Student: This site mixes charged and polar side chains with hydrophobic ones, mostly on helices. How can a binder cover the greasy parts without burying charges that lack partners? The target is the exodeoxyribonuclease 7 small subunit from Lysinibacillus sphaericus.

Target: MTEKQQTFAEAMTALEEIVRQLEQGDVPLENAIDLYKQGMELSKFCHSKLQHAEEQLVSIVQETGETTAFDPLKGEN

Starting nanobody: QVQLVESGGGLVQPGGSLRLSCAASGFSISYRYMIWVRQAPGKGPEWIAYIIGDATFDRDDSTKGRFTISRDNAKNTLYLQMTSLKPEDTALYYCARALTTEDEYDYRGPGTQVTVSS

In silico complex, binder last:
């Protein structure tokens, strides 16, 4: 049976919740630091997943024989 | 200084309900990533659900819709409301304070035993 690990979507939702808590009210300093640390770790996780997905995209293109390259500059803004 | 203590386990018949509690001290659960995990003898740990702030996430399809994670910030206590219990839910249930990385936590409680038997 498959075991579940934190997914990109779950990490993004958790990060959004952390941001919401930091934006909404007066969070005691010690707790705000905890939220910030958790947010930084989630952000690192999300960046790692995006980098891994980019690598897999290159592998898929090679496997399917497609010649179109991903061009992130086209979607600026 | 961080301490987590679970309670509310016991013997229950199939179809029954239990509410597990996890009393936390040394930190505020309101601002931390908290999880419920279960482990049956001879099996690996299963992450049931987790909560941060008002956001909750189910990690185990077999308990989804039957188990609900919640908290009471005033009591600094985490809960797991369990309904429609089945024999395969028999396990040691413990709460943990999660790190922000997957599959890790820095503190867990000793756990409370839940046994579902007719």
């Amino acid at each position: 049976m498959t075991e579940k690990q934190q997914t990109f979507a779950e990490a993004m939702t958790a990060l959004e919740e952390i941001v919401r808590q930091l934006e909404q009210g007066d969070v005691p300093l010690e707790n705000a630091i905890d939220l910030y640390k958790q947010g930084m770790e989630l952000s690192k996780f999300c960046h790692s997943k995006l980098q891994h997905a980019e690598e897999q995209l290159v592998s898929i293109v090679q496997e399917t024989g497609e010649t179109t390259a991903f061009d992130p500059l086209k979607g600026e803004n | 200084q961080v301490q987590l203590v679970e309670s509310g386990g016991g013997l229950v018949q199939p179809g029954g309900s239990l509410r597990l509690s996890c009393a936390a001290s040394g930190f505020s659960i309101s601002y931390r990533y908290m999880i419920w995990v279960r482990q049956a003898p001879g099996k690996g740990p299963e992450w049931i659900a987790y909560i941060i702030g008002d956001a909750t996430f189910d990690r185990d399809d077999s308990t989804k819709g039957r188990f609900t994670i919640s908290r009471d910030n005033a009591k600094n206590t985490l809960y797991l409301q369990m309904t429609s219990l089945k024999p395969e839910d028999t396990a040691l249930y413990y709460c943990a304070r999660a790190l922000t990385t997957e599959d890790e936590y820095d503190y867990r409680g000793p756990g409370t035993q839940v046994t579902v038997s007719s």

Tutor: Comparing each design with the reference, the best so far, gives clues. All structures and outcomes here are computed, with no measured affinities behind them. Numbering runs sequentially along each chain, not by an antibody scheme.

Student: The starting nanobody has no reliable pose, so its contacts are unknown. Do Y33A in CDR1 and I52L in CDR2 help or hurt?

Tutor: Neither, in the prediction. The pose remains unresolved, leaving no contacts to interpret.

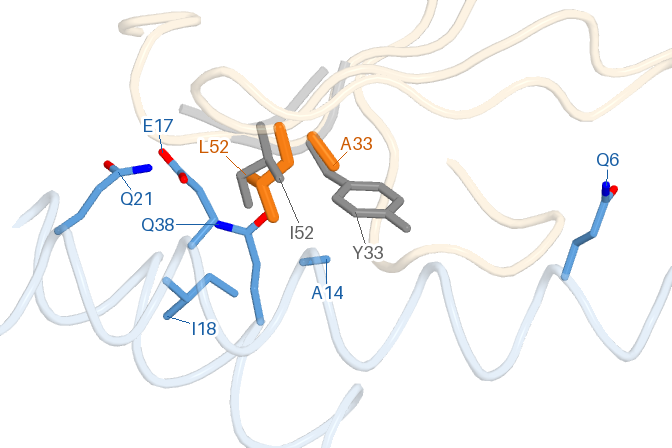
Y33A and I52L, with old side chains gray and new ones orange, near target Gln6, Ala14 and Ile18 in blue. Dashes in these pictures mark polar contacts in a single prediction; some don't hold up in repeat predictions, and the text doesn't count them.

Student: In short, what is the expected effect of T100V, in CDR3?

Tutor: It is expected to enhance binding, and becomes the reference. A pose emerges with Val100 against target Gln38, Glu41 and Leu42. Replacing a hydroxyl with a methyl probably suits the leucine and its neighbours' carbon stems.

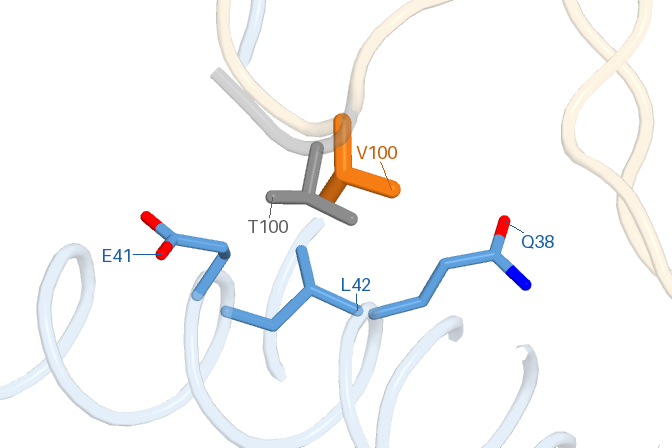
T100V with target Gln38, Glu41 and Leu42.

Student: Val100 has those three partners, while binder Glu102 has no steady one. Does V100Y with E102Y weaken or strengthen the association?

Tutor: Neither, as modelled, so Val100 stays. Tyr100 lies against target Lys37 and Glu41, while Tyr102 touches Lys4 and Gln6 and hydrogen-bonds to the target backbone. These gains may offset losing Gln38 and Leu42.

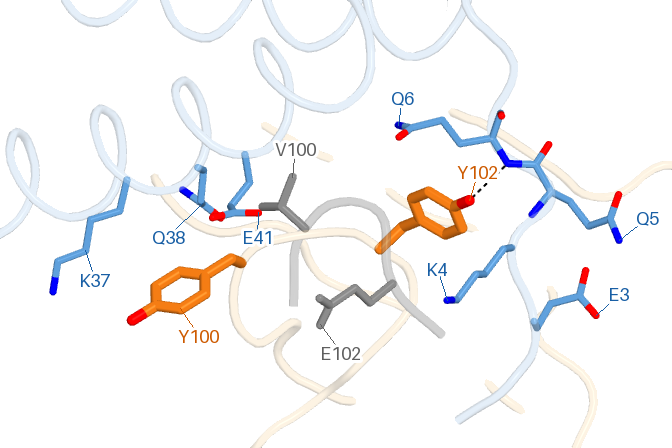
V100Y and E102Y with target Lys4, Gln5, Gln6, Lys37 and Glu41.

Student: Ala55 in CDR2 touches target Glu17. Does A55R reduce binding?

Tutor: No, predicted binding holds, and the reference stands. Arg55 also reaches target Thr13 but forms no salt bridge with Glu17, so its charge apparently adds little.

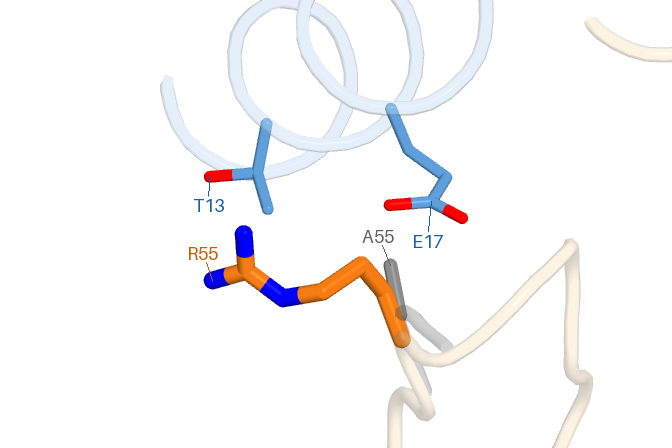
A55R with target Thr13 and Glu17.

Student: Binder Ser28, Ala98 and Leu99 lack steady contacts, and Thr101 in CDR3 meets target Leu42 and Phe45. Will S28D, A98K, L99K and T101I together bind worse?

Tutor: No, better by prediction, and all four are kept. Asp28 grazes target Asn31, the lysines find no steady partner, and Ile101 retains Leu42 and Phe45. Isoleucine plausibly suits that hydrophobic pair, though its contribution isn't isolated.

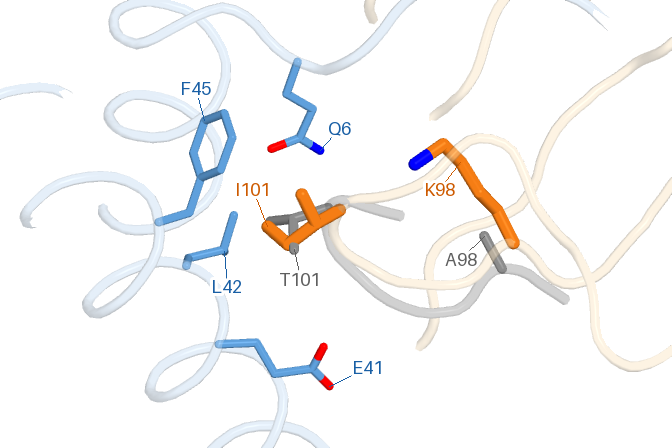
T101I and A98K with target Gln6, Glu41, Leu42 and Phe45.

Student: Binder Tyr33 now hydrogen-bonds to target Gln6 and touches Leu42, while Ile52 meets target Ala14. Do Y33A and I52L help or hurt here?

Tutor: They hurt predicted binding and are dropped. Leu52 keeps Ala14, but Ala33 loses its contacts, and binder Asp54 loses a salt bridge to target Arg20. The same pair may have looked harmless earlier because there was no settled interface to damage.

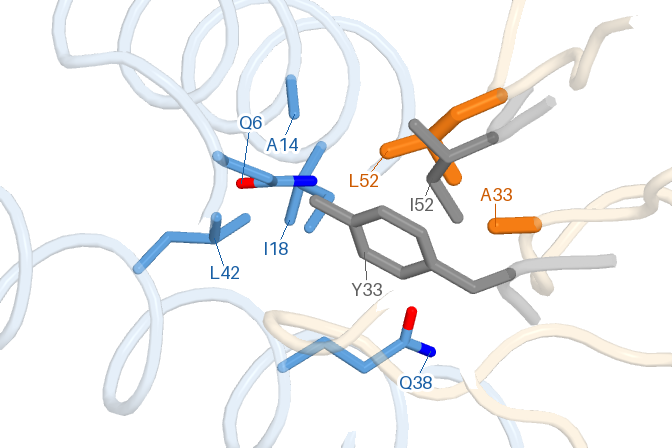
Y33A and I52L with target Gln6, Ala14 and Leu42.

Student: Binder Ala55 rests on target Glu17, and Glu102 grazes target Gln5. What effect is expected from A55V with E102Y?

Tutor: Enhanced binding is expected, making this the reference. Val55 adds target Thr13, Tyr102 settles against Gln5, and binder Arg32 gains a salt bridge to target Asp34. The extra packing from either change could be responsible.

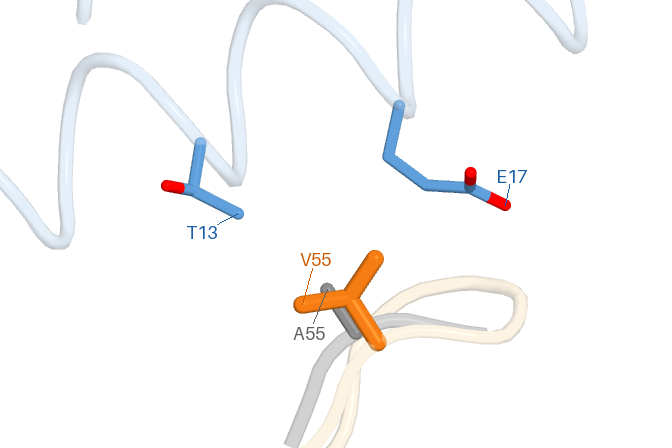
A55V with target Thr13 and Glu17.

Student: Phe57 in CDR2 covers target Glu10, Thr13 and Ala14. Does F57I weaken or strengthen the association?

Tutor: It is predicted to do neither, and isn't adopted. Ile57 keeps only Glu10, suggesting that the ring's wider coverage is dispensable or offset by new contacts near the target's N-terminus.

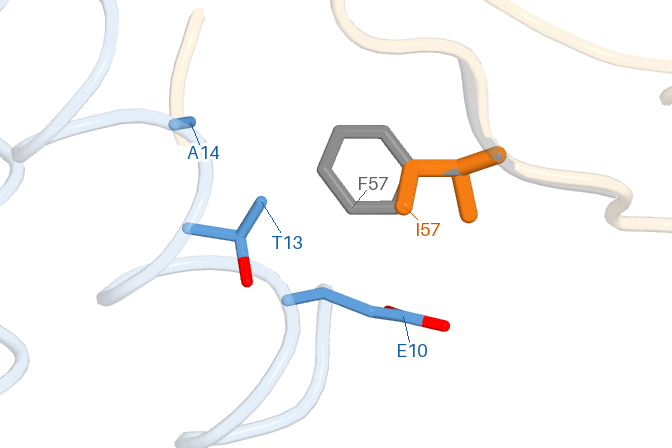
F57I with target Glu10, Thr13 and Ala14.

Student: Binder Arg32 and Asp54 pair with target Asp34 and Arg20. Tyr33 and Ile101 bond to target Gln6, and Ile101 covers Leu42 and Phe45. Do R32Q, Y33N, D54R and I101L reduce binding?

Tutor: Yes, computed binding falls. Gln32 only hydrogen-bonds to Asp34, and Asn33 loses Gln6. Arg54 pairs with target Glu17 but sits near positive Arg20, while Leu101 preserves the old contacts. The disturbed polar pairings seem the likelier cause.

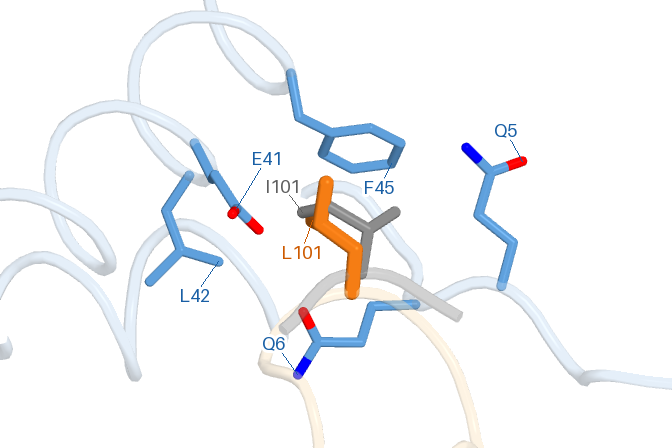
I101L with target Gln6, Glu41, Leu42 and Phe45.

Student: Binder Asp28 and Lys98 graze target Asn31 and Gln6, Ser30's backbone bonds to target Gln21, and Ile52 touches target Ala14. Is a design with D28N, S30R, I52L and K98A going to bind worse?

Tutor: Yes, far worse in the prediction. Arg30 gains a salt bridge to target Asp26, and Leu52 adds target Glu17 and Ile18. However, binder Tyr33, Tyr50 and Ala98 all lose contacts with Gln6, which may outweigh those gains.

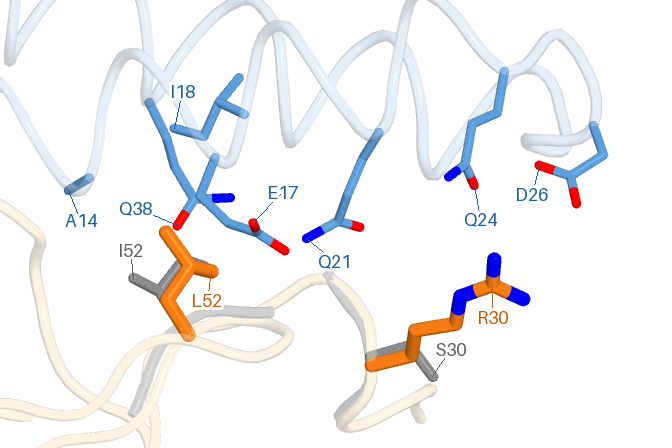
I52L and S30R with target Ala14, Glu17, Ile18, Gln21 and Asp26.

Student: Tyr31 in CDR1 nestles among target Gln21, Val27, Asn31 and Leu35. In CDR2, Asp54 pairs with target Arg20, Val55 meets Thr13 and Glu17, and Arg59 skims Lys4, Gln5 and Glu10. Do Y31M, D54Y, V55I and R59H help or hurt?

Tutor: They hurt modelled binding greatly. Met31 loses Gln21, and Tyr54 touches Arg20 without a salt bridge. Ile55 keeps both neighbours, and His59 meets Lys4. Losing Tyr31's ring and the charge pair may matter, but the four effects can't be separated.

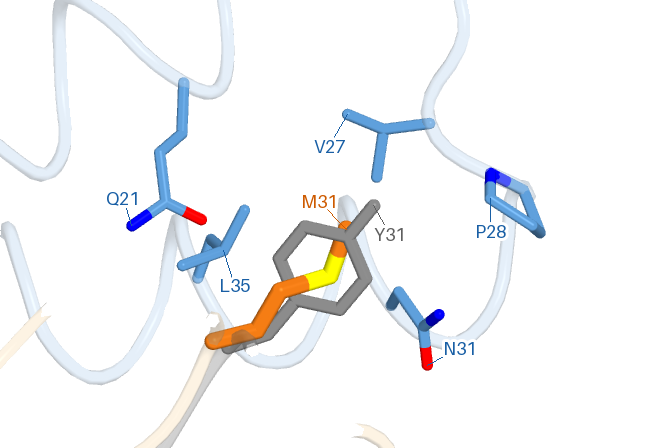
Y31M with target Gln21, Val27, Asn31 and Leu35.

Student: What should I expect from V55R, beside target Thr13 and Glu17, combined with I101V, against target Leu42 and Phe45?

Tutor: Binding is expected to diminish slightly. Arg55 keeps both partners, but Val101 no longer reaches Leu42. Since arginine was tolerated at 55 before, the shorter side chain at 101 is a reasonable suspect, though losing Val55 may count too.

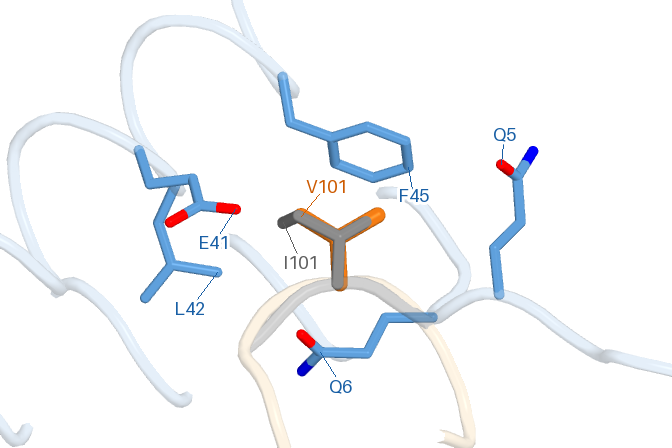
I101V with target Gln6, Leu42 and Phe45.

Student: Binder Arg59 only skims target Lys4, Gln5 and Glu10. Does R59V weaken or strengthen the association?

Tutor: It weakens the predicted association. Val59 just brushes Lys4, and those faint contacts don't explain the result. Binder Ile101 also shifts from target Leu42 to Glu41, so the effect may be indirect.

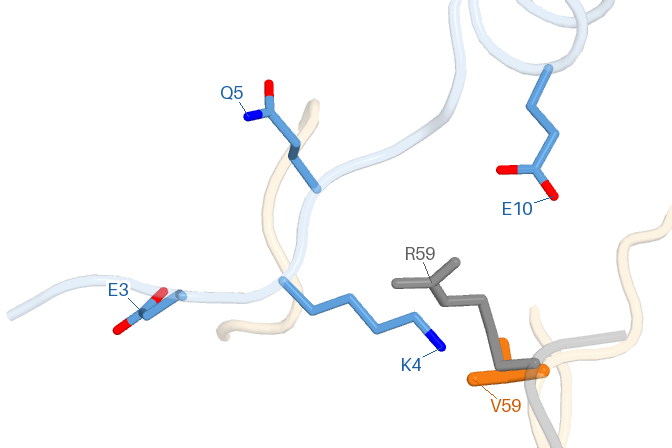
R59V with target Glu3, Lys4, Gln5 and Glu10.

Student: Ser30 in CDR1 bonds through its backbone to target Gln21. Does S30R alone reduce binding?

Tutor: No, computed binding holds, and the reference is unchanged. Arg30 keeps that bond, probably because it needs no particular side chain.

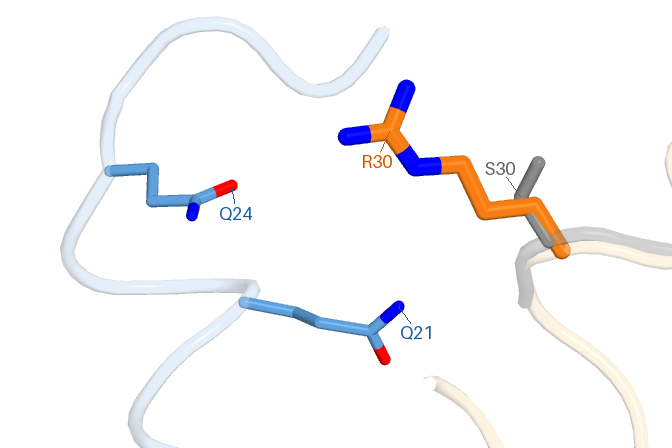
S30R with target Gln21 and Gln24.

Student: Binder Val55 sits against target Thr13 and Glu17. Will V55Y bind worse?

Tutor: Yes, worse as modelled. Tyr55 touches the same pair, but binder Asp54 loses its backbone bond to Glu17, and Tyr33 and Tyr50 lose packing against target Gln6. A rigid ring may displace the loop where flexible arginine can adapt.

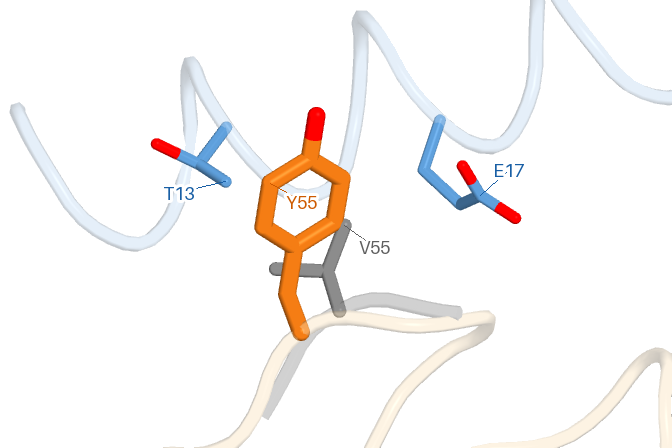
V55Y with target Thr13 and Glu17.

Student: Binder Ser30, Tyr33 and Ile52 contact target Gln21, Gln6 and Ala14 respectively, and Ile101 holds Gln6, Leu42 and Phe45. Do S30R, Y33A, I52L and I101T help or hurt?

Tutor: They are predicted to hurt. Arg30 keeps its bond and Leu52 adds target Ile18, but Ala33 and Thr101 both lose their bonds to Gln6. That loss, plus a hydroxyl beside the hydrophobic pair, could explain it.

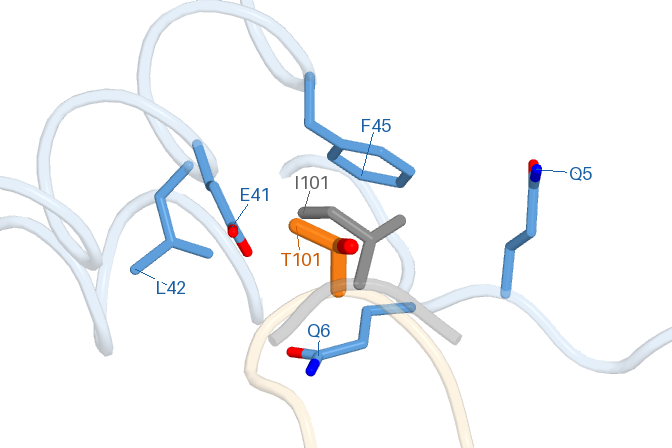
I101T with target Gln6, Glu41, Leu42 and Phe45.

Student: Which design is best overall?

Tutor: The one carrying S28D, A55V, A98K, L99K, T100V, T101I and E102Y. Its predicted binding is far better than the start's, with moderate confidence in the interface.

Its sequence: QVQLVESGGGLVQPGGSLRLSCAASGFDISYRYMIWVRQAPGKGPEWIAYIIGDVTFDRDDSTKGRFTISRDNAKNTLYLQMTSLKPEDTALYYCARKKVIYDEYDYRGPGTQVTVSS

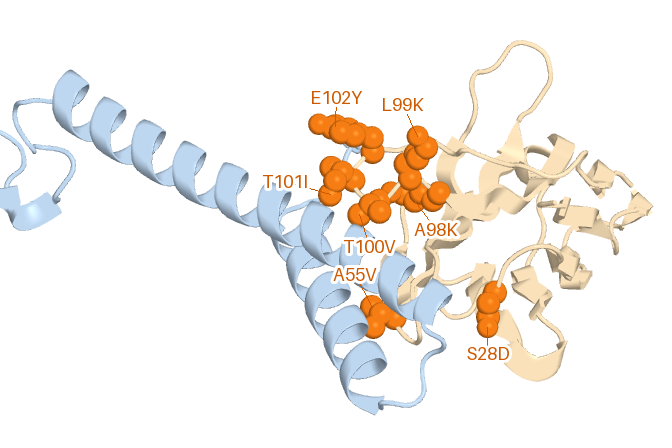
The final complex, with the target pale blue, the binder pale orange and side chains changed from the start as orange spheres.

Student: So what does this target want from a binder?

Tutor: The predictions favor hydrophobic side chains at binder positions 100 and 101, over target Leu42 and Phe45, with the clearest evidence for Val100. They favor hydrogen bonds to target Gln6 from binder Tyr33, Tyr50 and the backbone of Ile101. They also favor keeping the binder's aromatic Tyr31, compact Val55 and long Arg59, plus salt bridges from Arg32 and Asp54 to target Asp34 and Arg20. Much of that rests on grouped changes.

Binder positions 30 and 57 tolerate the single changes tried. Avoid tyrosine at 55, valine at 59, and combinations that strip away Tyr33 or those salt bridges, even when they add contacts elsewhere.